Interviewer: What surface does this nanobody cover?

Designer: Mainly one face of a helix, mixing hydrophobic, polar and charged side chains, plus neighbouring loops and helix ends. The target is a thioredoxin-like fold domain-containing protein from an unclassified Candidatus Pelagibacter.

Interviewer: The target sequence is: MTKKNEMMRIIYNTLLIFFLSLSAQAQDFSNLSFGNSSAKVKLKIYSSLTCPYCAEFHMKTLPKLLDSYVTKNMMYIEIMDFPLDYAALNAAKIQKCLSIERQEEYLNNIYSNQSKWSNAKTLEQINENLKNIFLEYNPNNSKFEECLKNKEIENRVLQDRIDAQKKYKIDSTPSVVINEKKYSGSLKFDDLRVAINKLL

The starting nanobody is: EVQLQESGGGLVQAGGSLRLSCAASGSIGSIVASGWYRQAPGKQREVVAVIFSSGKIDYVDSVKGRFTISRDNAKNTVYLQMNSLKPEDTAVYYCNVLSLERGGGEEWGKGTLVTVSS

In silico complex, binder last:
């Protein structure tokens, strides 16, 4: 082994550590997104985690958008918060405390099990159901309690709702914004596809 | 449950001022945000100003510098001071709260009419 090969390995390992450090520092309260932010078509999907139509859109329509457009680098999608009630606010707050890599799995779980966790008779039981889901992705009880009480996270989630009302006059969920314009048609995939294709 | 009582609407000439009040009662400890919305005839209701329980404030751009939202915690009352009023500000103004109580969500006042004449 020559001195050159040892130097190259040191430089490579130093670069790898630097990139991992930058990845960790980029973790914040950003919204879950899919695709490249420079894509020609940009969607914002405003949702409440307790809204049954939002669960349907997420489980049935979003996968089709991902497969048809995002995998082909034609679309960027942001999942935006528009909590309609206290349970949805709390579900969105604890999502923000998960690593970005776990947030998609969490959101799939929340929507696919919506009737199980959100139909409890008391807020205490709803929060306990949310905790059980959170612990699947971050097994830290004290972190759950911190996130639920965190006013900065709460303001961040509530700000998405206020911005939606200010910018787009959104008043219901699910709502879709395409290239900064509120989409007013049917949210079925085939109708969205027609509207999206006109912008490509 | 939260109950809201608005007051302070009326007729005013352009350039004038009004102060709206919204007194909250009931389960007020669970309120996370309070605000004012308005609805002009034939238009969708729009946000005017919001104050979060943290004290963070936000305004729609068209009222910045003219309107001021404030809160008096001792009276459980949120105010909207409206200065330099324009005919475009004519609307029914609604108080709104977002509550965290069991089964909670948004609660709306009955609305108070503001008419700005030229």
């Amino acid at each position: 082994m020559t001195k050159k090969n040892e130097m190259m390995r040191i430089i490579y390992n130093t670069l790898l550590i630097f990139f991992l450090s930058l990845s960790a520092q980029a973790q914040d309260f950003s919204n879950l997104s899919f695709g490249n932010s420079s894509a020609k078509v940009k969607l914002k999907i405003y949702s409440s985690l307790t809204c049954p139509y939002c669960a349907e859109f997420h489980m049935k329509t979003l996968p089709k958008l991902l497969d048809s457009y995002v995998t082909k680098n034609m679309m960027y999608i942001e999942i935006m918060d528009f909590p309609l009630d206290y349970a949805a606010l709390n579900a969105a707050k604890i999502q923000k405390c998960l690593s970005i890599e776990r947030q998609e799995e969490y959101l799939n779980n929340i929507y696919s099990n919506q009737s199980k966790w959100s139909n409890a008779k008391t807020l205490e039981q709803i929060n306990e159901n949310l905790k059980n889901i959170f612990l699947e992705y971050n097994p830290n009880n004290s972190k759950f309690e911190e996130c639920l009480k965190n006013k900065e996270i709460e303001n961040r989630v509530l700000q998405d709702r206020i911005d939606a009302q200010k910018k787009y006059k959104i008043d219901s969920t699910p709502s879709v914004v395409i290239n900064e314009k509120k989409y007013s048609g049917s949210l079925k995939f085939d109708d969205l596809r027609v509207a999206i294709n006109k912008l490509l | 449950e939260v109950q809201l009582q608005e007051s302070g609407g009326g007729l005013v000439q352009a350039g004038g001022s009004l102060r709206l009040s919204c007194a909250a009662s009931g389960s007020i400890g669970s309120i996370v945000a309070s605000g004012w919305y308005r609805q002009a005839p034939g238009k969708q209701r729009e946000v005017v100003a919001v104050i979060f329980s943290s004290g963070k404030i936000d305004y729609v751009d068209s009222v910045k510098g003219r309107f001021t939202i404030s809160r008096d915690n001792a009276k459980n009352t949120v105010y909207l001071q409206m200065n330099s009023l324009k005919p475009e500000d004519t609307a029914v103004y609604y108080c709104n709260v977002l509550s965290l109580e069991r089964g909670g969500g948004e609660e709306w006042g009955k609305g108070t009419l503001v008419t700005v004449s030229s």

Designer: Numbering is sequential along each chain, with no antibody scheme, and every swap is in the binder. All structures and binding outcomes here are computed, not measured.

Interviewer: What's the binding verdict on Leu98→Tyr, Gly104→Arg and Glu106→Trp in CDR3?

Designer: Leu98 grazes target Leu158, Gly104 grazes target Asp85 and Tyr86, and Glu106 forms a salt bridge with target Arg161. The verdict is unfavourable: much weaker predicted binding. Tyr98 hydrogen-bonds to the target backbone at Asp85 and Tyr86, Arg104 adds little, and Trp106 lies against target Arg161 and Ile162. Losing the salt bridge may outweigh these gains, though no swap is isolated.

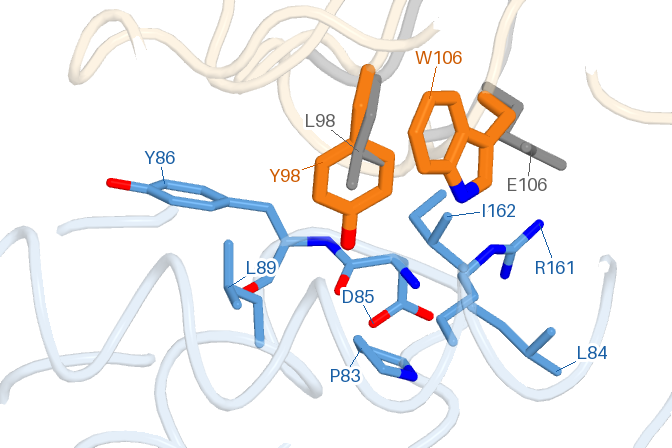
Leu98→Tyr and Glu106→Trp, old side chains gray and new ones orange, with target Asp85, Tyr86, Arg161 and Ile162 in blue. Each close-up shows one of several predicted models, with close polar atoms joined by dashes; only those that persist from model to model count as bonds in the text.

Interviewer: Characterise the effect of Val50→Asp with Leu100→Ile.

Designer: Val50, in CDR2, rests on target Ile162, and Leu100, in CDR3, on target Tyr86 and Leu89. Predicted binding suffers greatly. No reliable bound arrangement emerges, but pressing a carboxylate against hydrophobic Ile162 is plausibly costly.

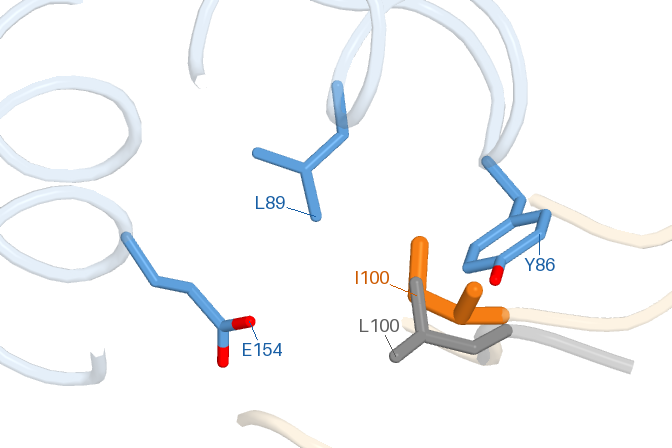
Leu100→Ile laid onto the earlier design's pose, near target Tyr86 and Leu89.

Interviewer: Following Phe52→Tyr and Leu100→Tyr, how does the mutant compare with the running best?

Designer: Phe52, in CDR2, covers target Asn155, Leu158 and Ile162, while Leu100 meets target Tyr86 and Leu89. The mutant is predicted to bind far worse, and its placement is uncertain. Either site may lack room for a larger, more polar side chain.

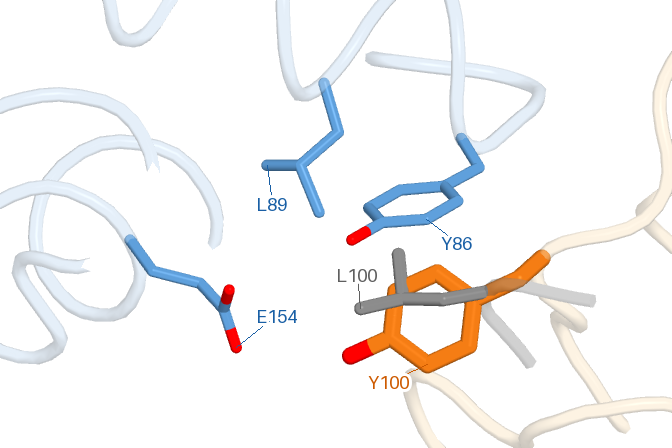
Leu100→Tyr with target Tyr86, Leu89 and Glu154.

Interviewer: Any binding benefit from Tyr59→Gln and Gly104→Asn?

Designer: The backbone of Tyr59, in CDR2, hydrogen-bonds to target Lys166, and Gly104 skims target Asp85 and Tyr86. No benefit and no harm are predicted, so the start remains the running best. Gln59 loses that bond, while Asn104 gains a backbone hydrogen bond with target Arg161. Gains and losses elsewhere also seem to cancel.

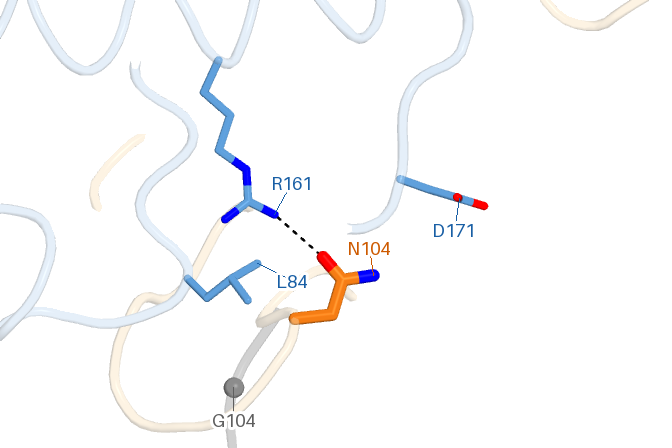
Gly104→Asn near target Leu84, Arg161 and Asp171, with the old binder laid onto the new pose.

Interviewer: Would Phe52→Leu with Leu100→Ile make binding worse or better?

Designer: Phe52 sits on target Asn155, Leu158 and Ile162, and Leu100 on target Tyr86 and Leu89. Better, by prediction, and both swaps carry forward. Leu52 keeps the same partners, Ile100 keeps Tyr86, and binder Asp58 now reaches target Ile162. The smaller leucine may let CDR2 settle closer, though either swap could be responsible. Since Ile100 is tolerated here, Asp50 looks the likelier cause of the earlier loss.

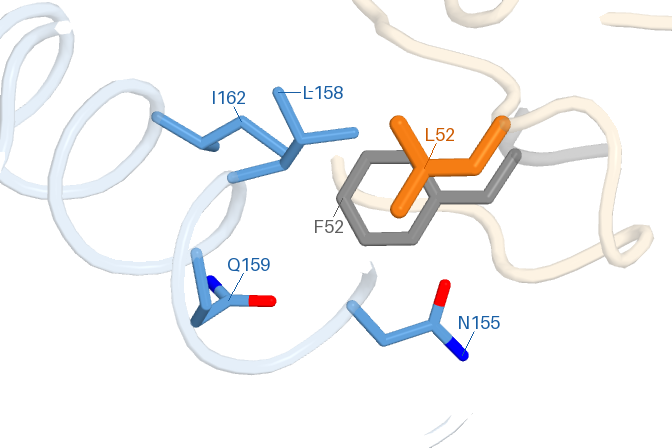
Phe52→Leu with target Asn155, Leu158 and Ile162.

Interviewer: Estimate whether Asp58→Trp with Ser99→Thr improves, impairs or maintains binding.

Designer: Asp58, in CDR2, bonds to target Gln159, touches Ile162 and pairs with Lys166, despite the target's nearby Asp163. Ser99, in CDR3, brushes target Tyr86. Severe impairment is expected, with no dependable pose. Trading the salt bridge and hydrogen bond for a bulky ring is the likely problem.

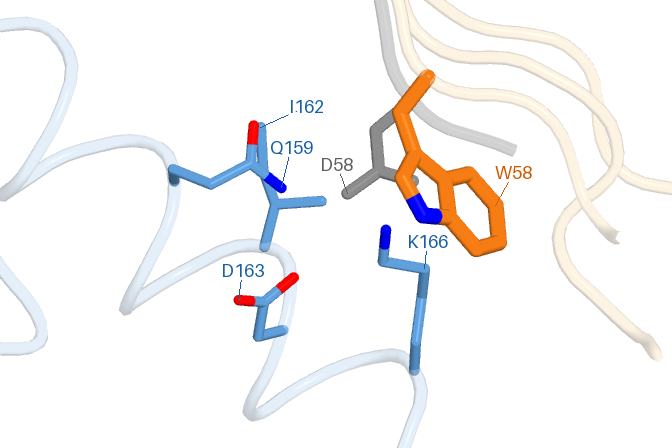
Asp58→Trp with target Gln159, Ile162, Asp163 and Lys166.

Interviewer: What's the verdict on Tyr59→Phe, Arg102→His and Gly105→Asp?

Designer: Tyr59 has its backbone bond to target Lys166. In CDR3, Arg102 bonds to the target's Ala120 backbone and lies along Leu123 and Ile126, while Gly105 grazes target Leu84 and Asp85. The prediction is no real change, so none is kept. Phe59 retains its bond, His102 disengages, and Asp105 approaches the like-charged target Asp85. New packing of binder Lys56 on target Asn155 may compensate.

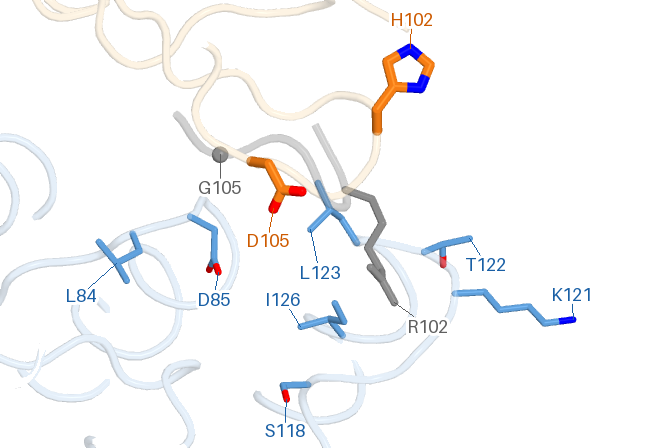
Arg102→His and Gly105→Asp with target Asp85, Leu123 and Ile126.

Interviewer: Characterise the effect of Gly29→Leu, Ile31→Leu and Glu101→Ser.

Designer: Gly29 and Ile31, in CDR1, make no lasting target contact, and Glu101, in CDR3, only brushes target Leu123. Predicted binding improves, making this the running best. None of the new residues steadily touches the target, so the contacts don't explain the gain.

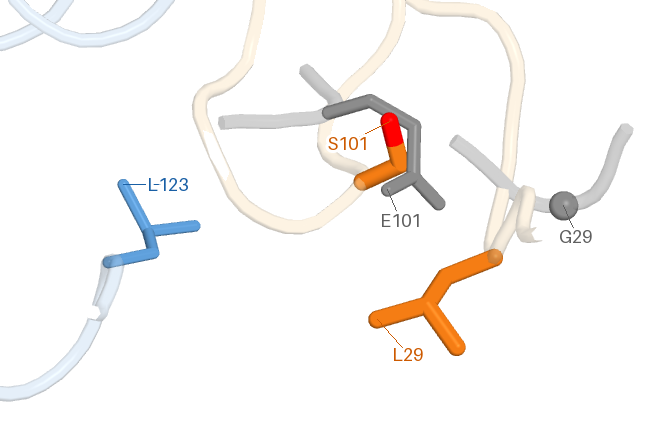
Glu101→Ser and Gly29→Leu with target Leu123.

Interviewer: After Asn96→Leu and Arg102→His, how does the mutant compare?

Designer: Asn96, in CDR3, just reaches target Arg161, and Arg102 now only skims target Lys121 and Thr122. It is predicted to bind worse than the running best. Leu96 remains marginal and His102 gains a hydrogen bond to the Lys121 backbone, leaving the decline unexplained.

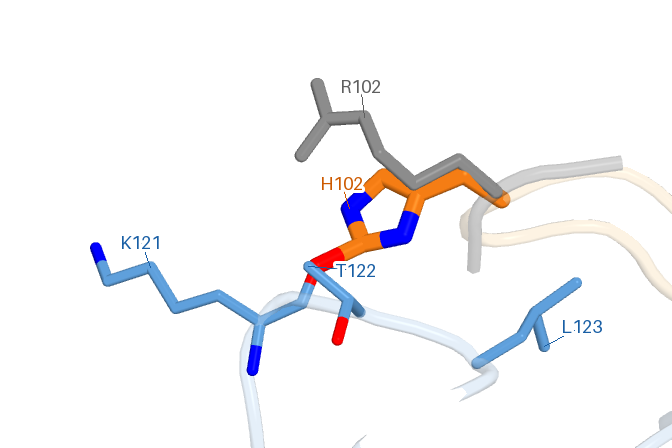
Arg102→His with target Lys121, Thr122 and Leu123.

Interviewer: Any benefit from Lys56→His and Asn96→Asp?

Designer: Lys56, in CDR2, lies against target Asn155 and bonds to Gln159, while Asn96 grazes target Arg161. None: the pair is a large predicted liability. Asp96 forms a salt bridge with Arg161, but His56 scarcely reaches target Gln159 and Ile162. Lysine's reach may matter, as may Asn96 itself, since both mutants replacing it fare worse.

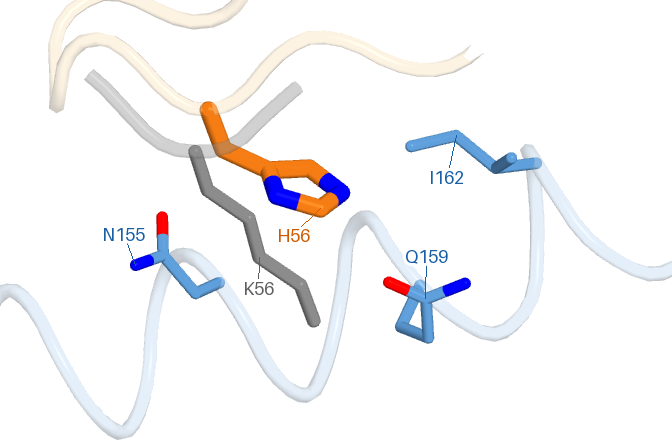
Lys56→His with target Asn155, Gln159 and Ile162.

Interviewer: Would Val50→Leu and Ser99→Val make binding worse or better?

Designer: Val50 rests on target Ile162, and Ser99 lightly touches target Tyr86. Far worse, by prediction, with no trustworthy pose. Position 50 may need a side chain both small and hydrophobic, which would exclude aspartate and leucine alike. However, branching at position 99 also accompanied an earlier large loss.

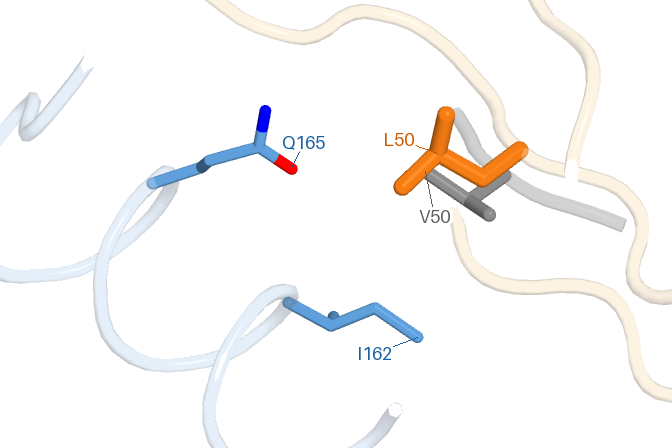
Val50→Leu with target Ile162 and Gln165.

Interviewer: Does Leu52→Ile with Ser54→Asp likely improve, impair or maintain binding?

Designer: Leu52 covers target Asn155, Leu158 and Ile162, and its CDR2 neighbour Ser54 bonds to Asn155. The pair is expected to impair binding. Asp54 keeps that bond, but Ile52 loses Ile162, and binder Ser53 loses its bond to target Lys151. Isoleucine branches nearer the backbone and may fit this helix less well.

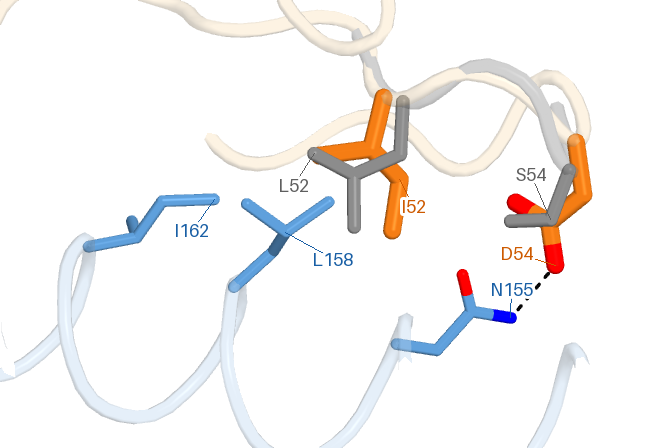
Leu52→Ile and Ser54→Asp with target Asn155, Leu158 and Ile162.

Interviewer: What's the verdict on Ile100→Leu and Gly104→Phe?

Designer: Ile100 leans on target Tyr86, and Gly104 now bonds to it backbone to backbone. Unfavourable: weaker predicted binding. Both contacts survive, and Phe104 adds packing on target Lys121 and Thr122. The contacts offer no explanation, though the loop may benefit from glycine's flexibility.

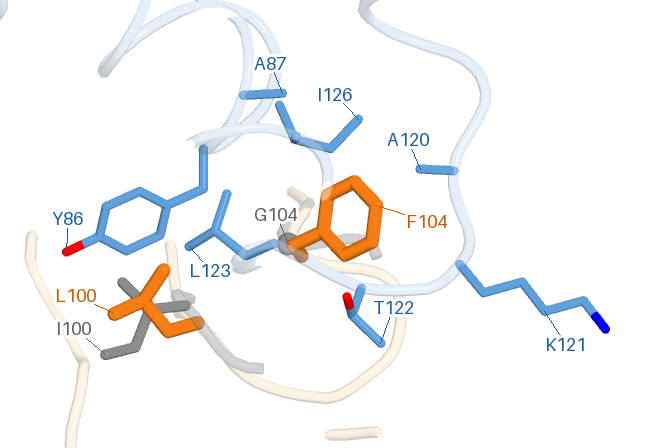
Gly104→Phe and Ile100→Leu with target Tyr86, Lys121 and Thr122.

Interviewer: Characterise the effect of Ser53→Ala and Ser54→Arg.

Designer: Ser53 hydrogen-bonds to target Lys151 and Glu154, and Ser54 to target Asn155. Modelled binding suffers badly. Ala53 loses contact, while Arg54 pairs with Glu154 but presses against the positive Lys151. The new salt bridge probably cannot repay that repulsion and the lost serine bonds.

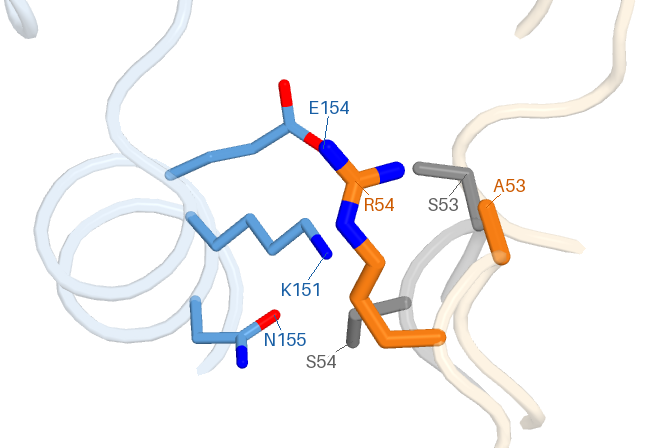
Ser53→Ala and Ser54→Arg with target Lys151, Glu154 and Asn155.

Interviewer: Following Ile100→Ser and Arg102→Asp, how does the mutant compare?

Designer: Ile100 sits against target Tyr86, and Arg102 skims target Lys121 and Thr122. It is predicted to bind better and becomes the running best. Ser100 still meets Tyr86, Asp102 rests on Thr122 and bonds to the target's Leu123 backbone, and binder Val32 gains contact with target Glu154. A short carboxylate suits an exposed backbone amide at a helix start, which may explain the gain, though the swaps aren't separated.

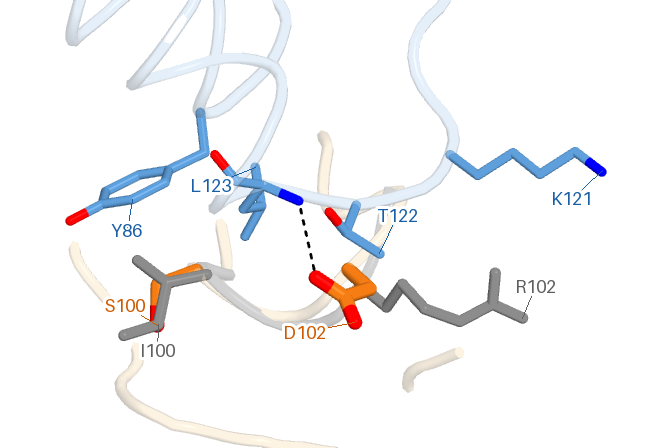
Ile100→Ser and Arg102→Asp with target Tyr86, Thr122 and Leu123.

Interviewer: Any benefit from Ser53→Asn, Ser54→Ala and Tyr59→Phe?

Designer: The serines bond to target Lys151, Glu154 and Asn155, and the Tyr59 backbone to target Lys166. None: they are a predicted liability. Asn53 only grazes Lys151 and Glu154, Ala54 touches Lys151 without bonding, and Phe59 keeps its bond. The missing serine hydroxyls are the likeliest cause.

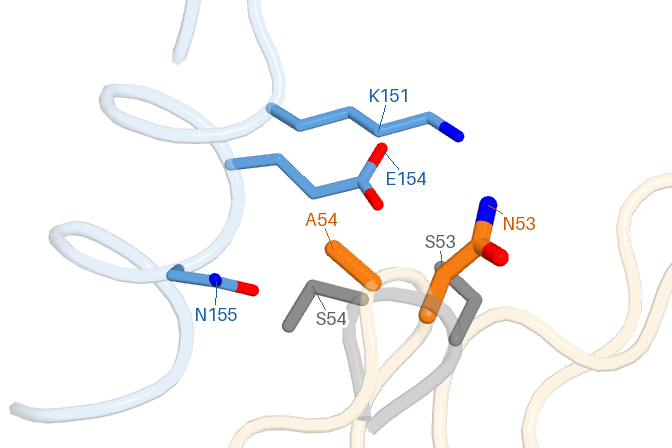
Ser53→Asn and Ser54→Ala with target Lys151, Glu154 and Asn155.

Interviewer: Would Ser100→Leu and Asp102→Tyr make binding worse or better?

Designer: Ser100 touches target Tyr86, and Asp102 holds target Thr122 and the Leu123 backbone. Worse, by prediction. Leu100 keeps Tyr86, Tyr102 moves onto target Ala120 and Ile126, and binder Val32 loses target Glu154. Aromatic packing seems a poor substitute for the aspartate's hydrogen bond.

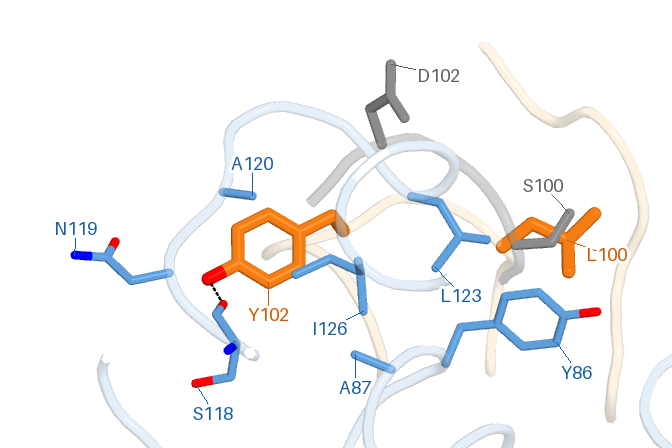
Ser100→Leu and Asp102→Tyr with target Tyr86, Ala120, Leu123 and Ile126.

Interviewer: Which design is best overall?

Designer: The one carrying Gly29→Leu, Ile31→Leu, Phe52→Leu, Leu100→Ser, Glu101→Ser and Arg102→Asp. It is predicted to bind far better than the start, with a confidently modelled interface.

Its sequence is: EVQLQESGGGLVQAGGSLRLSCAASGSILSLVASGWYRQAPGKQREVVAVILSSGKIDYVDSVKGRFTISRDNAKNTVYLQMNSLKPEDTAVYYCNVLSSSDGGGEEWGKGTLVTVSS

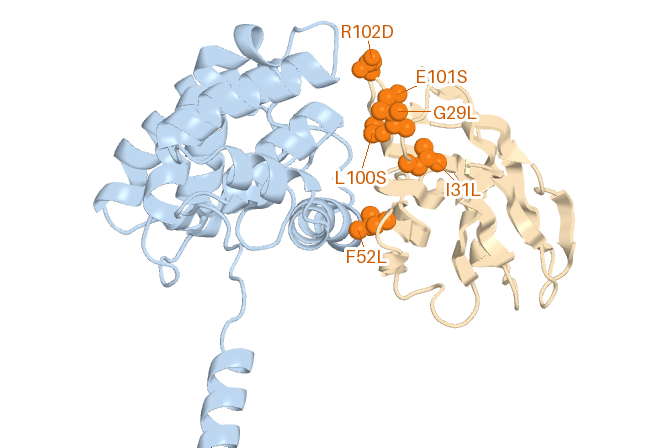
The final complex, target pale blue and binder pale orange, with side chains that differ from the start as orange spheres.

Interviewer: What does this target want from a binder?

Designer: The predictions favour a closely fitted CDR2 along the helix, although swaps come in groups, so single-position preferences are inferences. Modest aliphatic side chains, Val50 and Leu52, suit the patch around target Leu158 and Ile162. Small hydroxyls at 53 and 54 suit target Lys151, Glu154 and Asn155. Long Lys56 reaches target Gln159, and acidic Asp58 pairs with target Lys166. Framework Tyr37 and Val47, never varied, cover target Gln165, while position 59 acts through its backbone and appears tolerant.

In CDR3, they favour small Ser100 and flexible Gly104 beside target Tyr86, Asp102 at the target's Leu123 backbone, Glu106 against target Arg161, and keeping Asn96 and Ser99. They disfavour charge or extra bulk at 50, large rings at 58 or 106, and giving up the serines' hydrogen bonds. Added contacts alone are a poor guide, since several mutants gain packing or a salt bridge and are still predicted to bind worse.